Scientist: Which surface does this minibinder cover on its target, an archaeal CRM domain-containing protein?

The target is MSHQNEFKKVLLSSPHATLGKKGITEEFILHVQHLLKKYKIIKIKMLKSIATKTNIRSIAEQITNSTNSILLDVRGKTIIISKKKINKGN

The starting binder is DEEDEEIARIKELAKIMFEKIKEEVKNGGSVEKIKELAVSFMRIIFEELEDEDVAERLYYLLLIHLFEILSDEDYMEIKEALSDLFEEYEDENN

This is the structural model for those sequences.
Amino acid sequence: MSHQNEFKKVLLSSPHATLGKKGITEEFILHVQHLLKKYKIIKIKMLKSIATKTNIRSIAEQITNSTNSILLDVRGKTIIISKKKINKGN
Amino acid sequence: DEEDEEIARIKELAKIMFEKIKEEVKNGGSVEKIKELAVSFMRIIFEELEDEDVAERLYYLLLIHLFEILSDEDYMEIKEALSDLFEEYEDENN
Repeated sequence: MSHQNEFKKVLLSSPHATLGKKGITEEFILHVQHLLKKYKIIKIKMLKSIATKTNIRSIAEQITNSTNSILLDVRGKTIIISKKKINKGN
Repeated sequence: DEEDEEIARIKELAKIMFEKIKEEVKNGGSVEKIKELAVSFMRIIFEELEDEDVAERLYYLLLIHLFEILSDEDYMEIKEALSDLFEEYEDENN
């Protein structure tokens, strides 16, 4: 399916993963990595115990850096990320 | 010491419950039965384990394990129930 169709499906879906008050742990990252192996695009919900208006972007960057993924969308306390496409980048 | 023994006991309980869940899946158990087992396991962990870090780590490890053994449809349904429980747990301990 096209990338846009998958994004719209994920935008309307329930979150694939939930980030709790203990923050970005190795087990959370492992969980997200497993999801990204199977799904191209996933949604992550950040619980109010961890996410604030001022740190949401920082947390999102930490997640994408740790999972080598791309941030597609930030809405409230949810983010949508995708796996990087496997390219002949050179 | 006392914390190392508690962690060992919880790991053993988790191992028993993972095996029970795997056996139910292997025997063709309904998604409702598998969900009941998974939710009951995590509720016990959240209620009995004082170490919130270990409890949260077990939550993610259970999801990883279920993701490996369930169909996409069954995993998503059970993950929804577990996520609801996790949010409830975080609200009570917040």

Colleague: It covers a helical face, from target E27 through H31 and H34 to Y39, and the neighbouring strands and loops, which carry T18, K21, K22, K45 and L47. Binder helix 3 lies along the helical face and reaches K21 and K22, while helix 4 runs across the strands and loops. All the structures and binding effects here come from a prediction model, not from laboratory tests.

Scientist: The first variant combines L63→Y, I64→T and S83→Q. How does it do?

Colleague: It is predicted to bind far worse than the start. Binder I64 rests against target L30, H31 and H34, whereas the smaller, polar threonine keeps only H34. Y63 still meets target H31, and Q83 adds hydrogen bonds to T18 and the P15 backbone. Lost nonpolar packing may matter, but the swaps can't be separated.

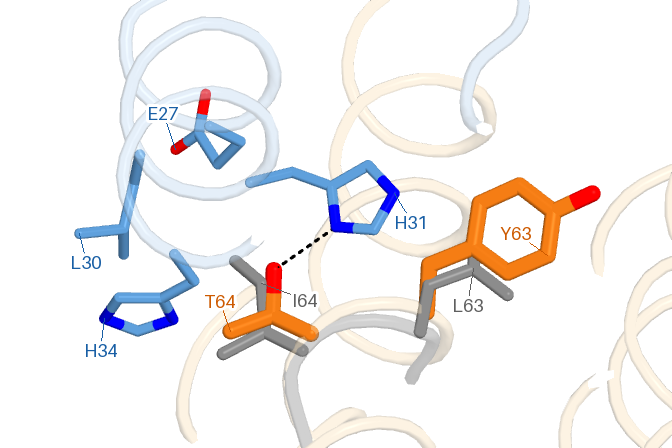
I64→T and L63→Y near target L30, H31 and H34, with old side chains gray, new ones orange and target residues blue. The close-ups each come from a single predicted structure, whose polar contacts are dashed; the text follows the consensus of the predictions, so the two can differ.

Scientist: And I64→K alone?

Colleague: That comes out far behind in the prediction, and the model cannot place the binder reliably. Presumably a charged lysine is a poor substitute for isoleucine against target L30 and the two histidine rings.

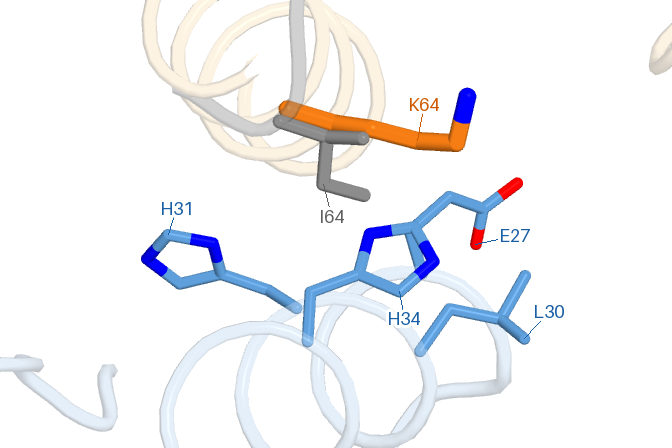
I64→K beside target E27, L30, H31 and H34.

Scientist: What about E68→T, F86→Y and N94→Q together?

Colleague: The modelled interaction gets much weaker, again with no dependable pose. In the start, binder E68 hydrogen-bonds to target H34, F86 lies on T18, G20 and L47, and N94 hardly reaches the target. Without a pose, the cause stays open.

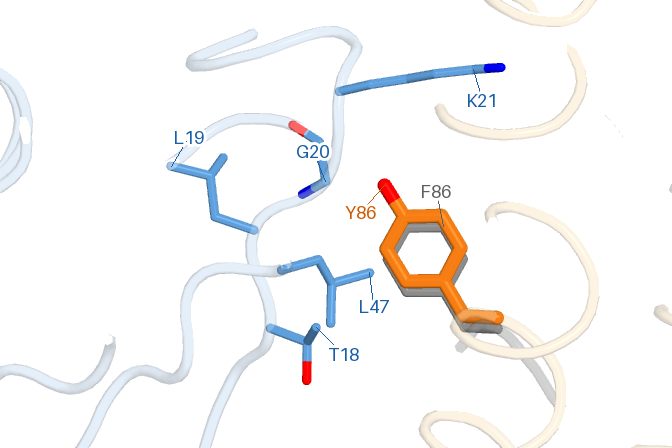
F86→Y near target T18, G20 and L47.

Scientist: Next is F67→V.

Colleague: It is predicted to bind better and becomes the current lead. Valine keeps the phenylalanine's contacts with target H34, L35 and K38, gives up Y39, and makes a backbone hydrogen bond to K38. Binder L70 and D72 also gain backbone hydrogen bonds, to K38 and Y39 respectively. The smaller side chain probably lets this end of the binder settle closer.

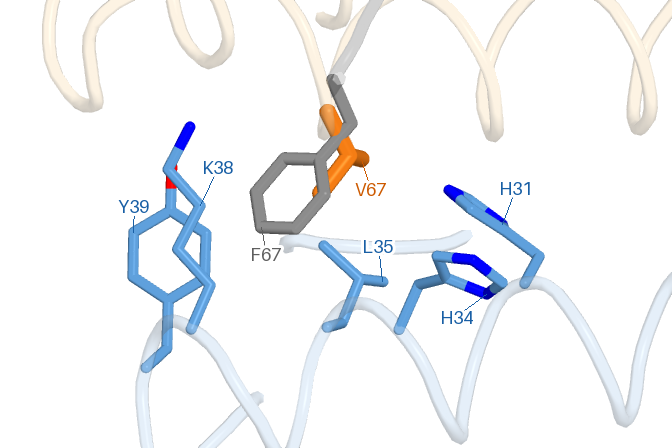
F67→V among target H34, L35, K38 and Y39.

Scientist: On that lead, what do V67→E, Y75→N and N94→Q do?

Colleague: The combination is predicted to be deleterious. Binder Y75 hydrogen-bonds to target H31 and the H16 backbone and leans on L35 and Y39, and asparagine does none of this. E67 still touches H34 and L35, but the new backbone bonds from binder L70 and D72 disappear. Position 94 stays marginal. Losing the tyrosine is a plausible cause, though it isn't isolated.

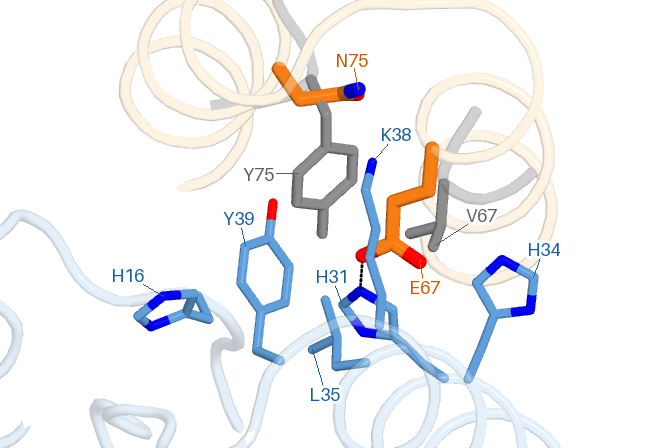
V67→E and Y75→N near target H16, H31, L35 and Y39.

Scientist: How does E90→F fare?

Colleague: It scores below the current lead in the prediction. Binder E90 fits against target G20, K21 and L47, hydrogen-bonding to S49 and the K21 backbone. Phenylalanine cannot make those side-chain bonds and only grazes the site. New contacts from binder D91 to L47 and K48 apparently don't compensate.

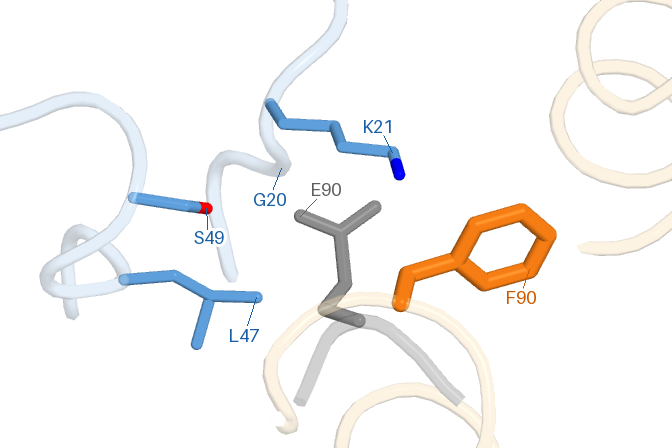
E90→F beside target G20, K21, L47 and S49.

Scientist: Suppose I64→A is paired with E90→R.

Colleague: That pair is predicted to bind worse. Alanine still touches target L30 and H31 but offers less nonpolar surface, and arginine loses the glutamate's hydrogen bonds. Binder Y60 also loses its bond to the target T18 backbone. Either swap could be responsible.

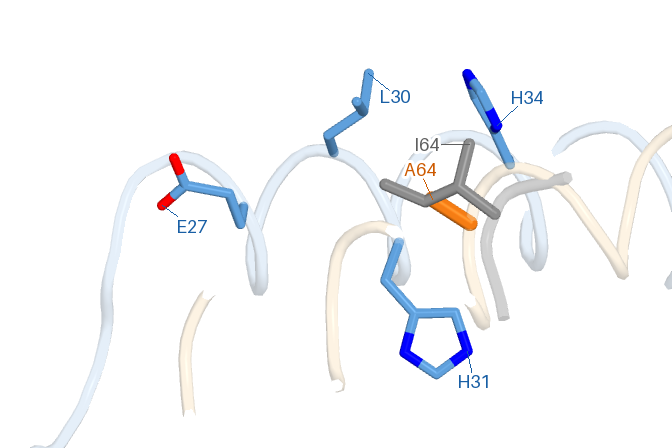
I64→A facing target L30, H31 and H34.

Scientist: What happens with E56→Q and K79→F?

Colleague: This variant comes out ahead in the prediction, so both swaps enter the current lead. Binder K79 touches target H16 and bonds to the P15 backbone, while phenylalanine spreads across P15, H16, A17 and T18. Q56 rests on target K22 as the glutamate does, and binder Y59 gains a hydrogen bond to T18. The ring's broader coverage may help, but the credit belongs to the pair.

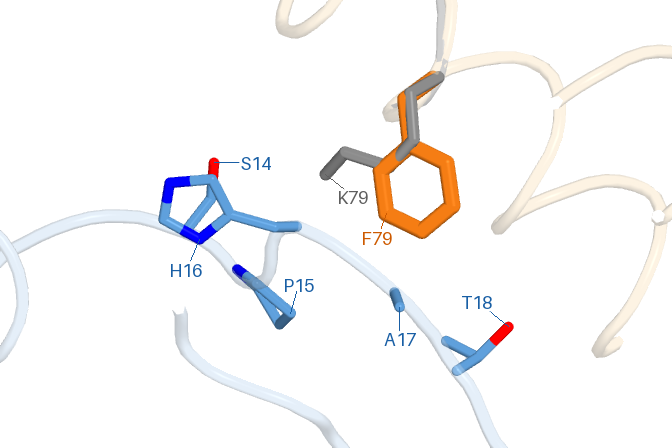
K79→F along target P15, H16, A17 and T18.

Scientist: Then take L63→N, F79→T and E90→K.

Colleague: Together they are predicted to be neutral, and the lead stands. N63 stays against target H31, while T79 and K90 give up most of their predecessors' contacts. Binder S83 and F86 pick up target T18, which may offset that. So neither F79 nor E90 looks indispensable in every setting.

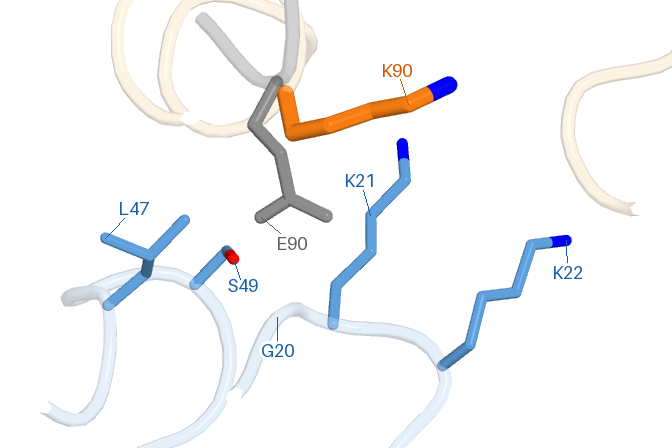
E90→K near target G20, K21, L47 and S49.

Scientist: And D53→K with V67→D and F86→L?

Colleague: The modelled interaction gets weaker. Binder K53 replaces a salt bridge to target K22 with a like charge. D67 gains a salt bridge to K38 but leaves H34 and L35, and L86 keeps L47 while losing G20. The new ion pair seems not to repay these combined losses.

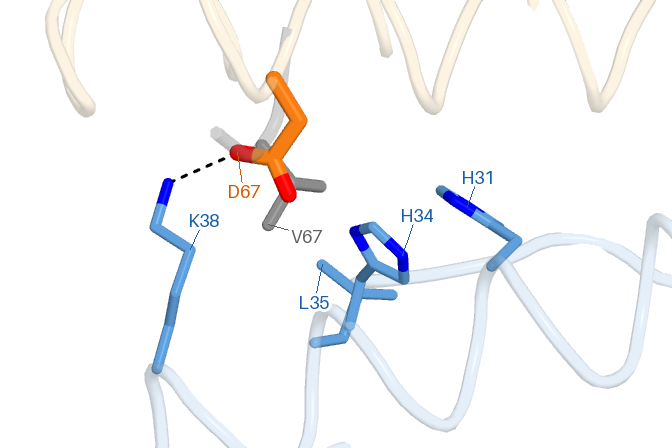
V67→D beside target H34, L35 and K38.

Scientist: What does L63→F do by itself?

Colleague: It is predicted to bind far worse. Like leucine, phenylalanine touches target H31, but binder Y59 loses its bond to T18, and D72 loses its packing on K38 and its bond to Y39. I infer that a large ring here disturbs how the binder sits, which also fits the earlier variant carrying L63→Y.

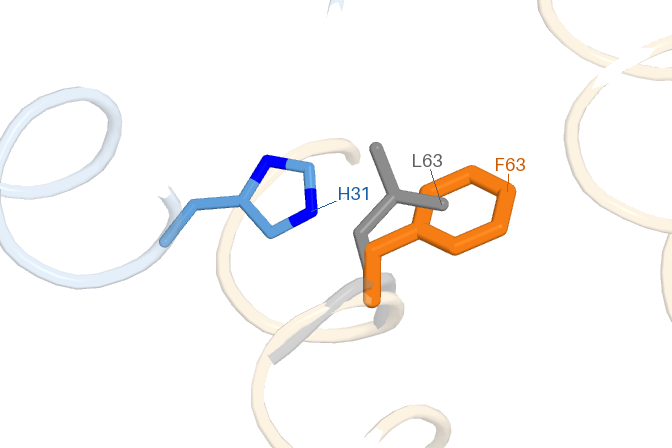
L63→F next to target H31.

Scientist: How about E52→W, I64→Y and V67→Y?

Colleague: That falls far behind in the prediction, with no trustworthy binding pose. Tryptophan cannot keep binder E52's salt bridges to target K21 and K22, and the tyrosines may crowd the face around H34, where I64 and V67 sit. Their separate effects are unknown.

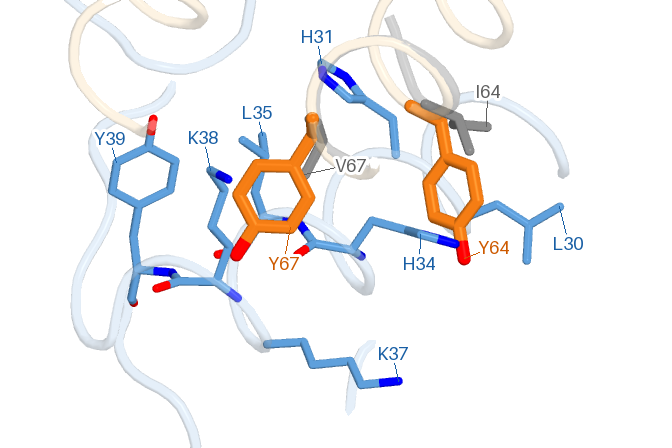
V67→Y and I64→Y, laid onto the earlier design's pose, near target L30, H31, H34, L35 and K38.

Scientist: Now consider I44→T, L63→S and E68→L.

Colleague: The set is predicted to be beneficial, and all three join the current lead. Binder position 44, in helix 2, makes no lasting target contact either way. Serine still touches target H31, and L68 packs against H34 without the glutamate's hydrogen bond. Binder F79 now reaches H31, and D91 forms a salt bridge with K48. A smaller residue at 63 may ease the fit, though no swap is isolated.

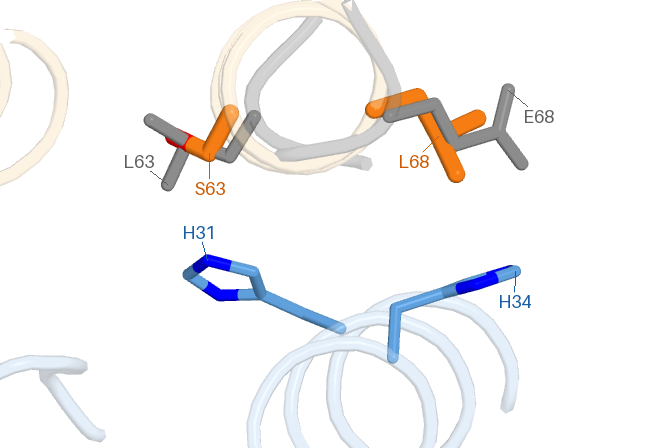
E68→L and L63→S beside target H31 and H34.

Scientist: Where do Y60→W and F79→W land?

Colleague: Far below the current lead in predicted binding. Binder W60 keeps target E27, F28 and H31 but loses the tyrosine's hydrogen bond to the T18 backbone. W79 adds bonds to the P15 and H16 backbone, while binder D53, Y59 and L61 lose contacts. Both tryptophans touch T18 and H31, so crowding is a possible reason.

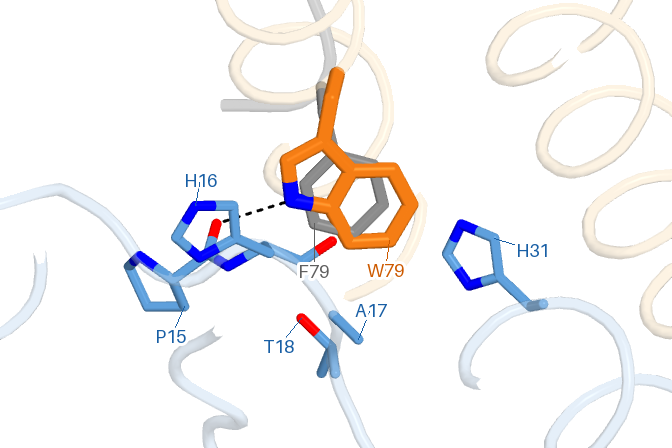
F79→W near target P15, H16, T18 and H31.

Scientist: What about E87→R with E90→A?

Colleague: They come out behind in the prediction. Binder E87 forms a salt bridge with target K45, and arginine puts a positive charge there instead. Alanine loses E90's hydrogen bonds, and binder D91's bridge to K48 goes too. This lysine-rich edge probably prefers acidic partners.

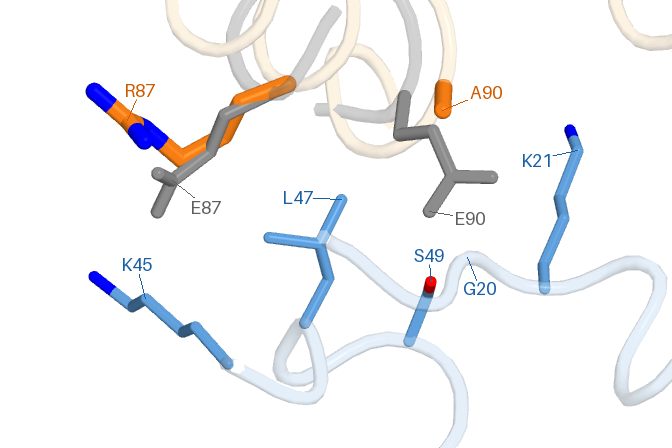
E90→A and E87→R near target K21, K45, L47 and S49.

Scientist: And E52→D, L61→D and F79→A?

Colleague: Predicted binding is about the same, so the lead stays. Binder D52 preserves the salt bridge to target K21, D61 largely lets go of E27, and A79 only brushes H16. Binder S83 and F86 again take up T18, perhaps making up for the missing ring.

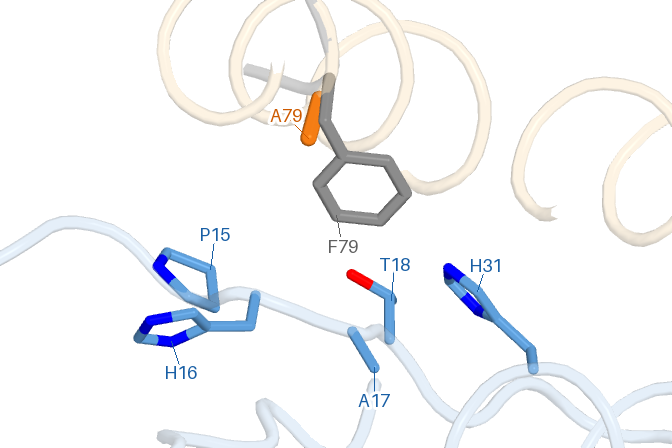
F79→A facing target P15, H16, T18 and H31.

Scientist: Does F79→Y alone change anything?

Colleague: It is predicted to be neutral and isn't kept. Tyrosine covers much the same patch and adds hydrogen bonds to target T18, while binder Y59 loses its own bond to that residue. It looks like an exchange of partners with no net gain.

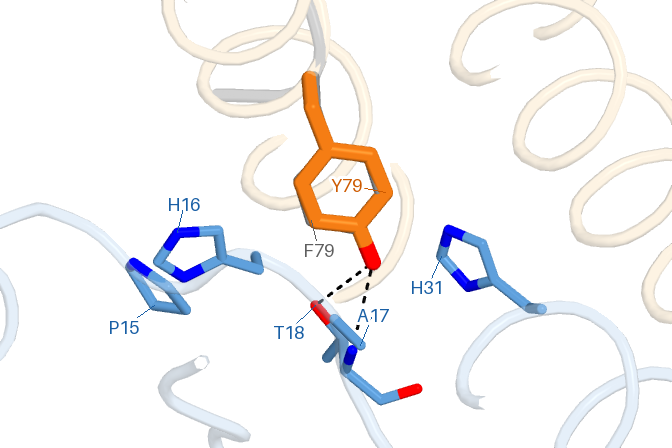
F79→Y along target P15, H16, T18 and H31.

Scientist: What does Y59→W give?

Colleague: It scores level with the current lead in the prediction, so tyrosine stays. Tryptophan drops the hydrogen bond to target T18 and scarcely touches it, while binder S83 and F86 engage T18 instead. That bond seems replaceable.

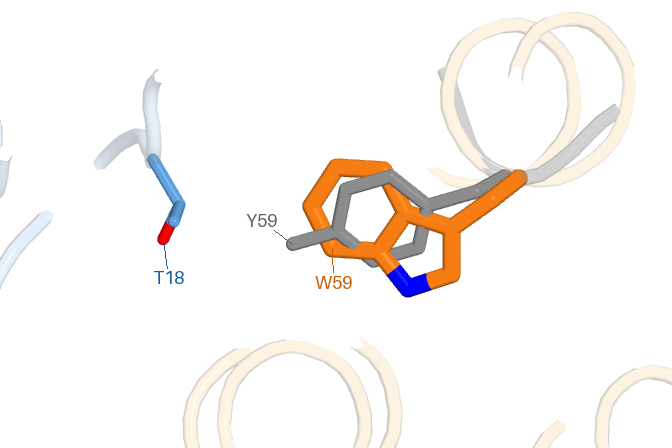
Y59→W near target T18.

Scientist: Which design is best overall?

Colleague: The one carrying I44→T, E56→Q, L63→S, V67 in place of F67, E68→L and K79→F. It is predicted to bind far better than the start, with a confidently modelled interface.

Its sequence is DEEDEEIARIKELAKIMFEKIKEEVKNGGSVEKIKELAVSFMRTIFEELEDEDVAQRLYYLLSIHLVLILSDEDYMEIFEALSDLFEEYEDENN

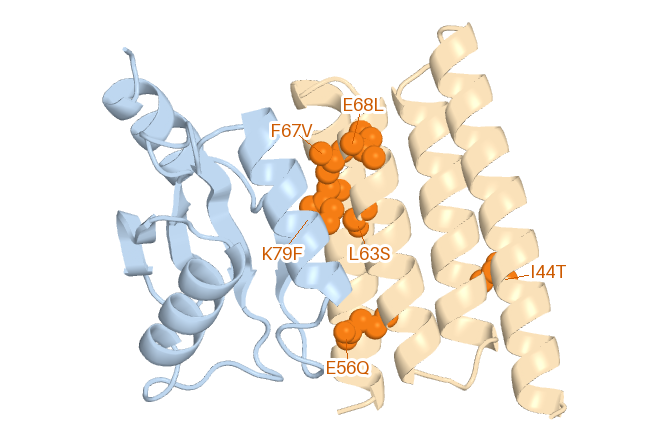
The final complex, with the target pale blue, the binder pale orange and side chains that differ from the start as orange spheres.

Scientist: So what does this target want from a binder?

Colleague: The predictions favor compact side chains against the target's helical face: isoleucine at binder 64 for L30, H31 and H34, valine at 67 for H34, L35 and K38, and something small at 63. The clearest things to avoid, each from a single swap, are phenylalanine at 63 and lysine at 64, and valine is preferred to phenylalanine at 67.

They also favor keeping binder Y60 and Y75, which combine ring packing with hydrogen bonds to the target backbone, and F86 against G20 and L47, although that evidence comes from combined swaps. Around the rim, acidic binder residues meet target lysines: E52 with K21, D53 with K22, D72 with K38, E87 with K45 and D91 with K48. Charge reversals at 53 and 87 appear only in variants predicted to be weaker. At 90, hydrogen-bonding glutamate is favored over phenylalanine, though lysine passes in one combination. Positions 59 and 79 are more forgiving, but tryptophans at 60 and 79 together are best avoided.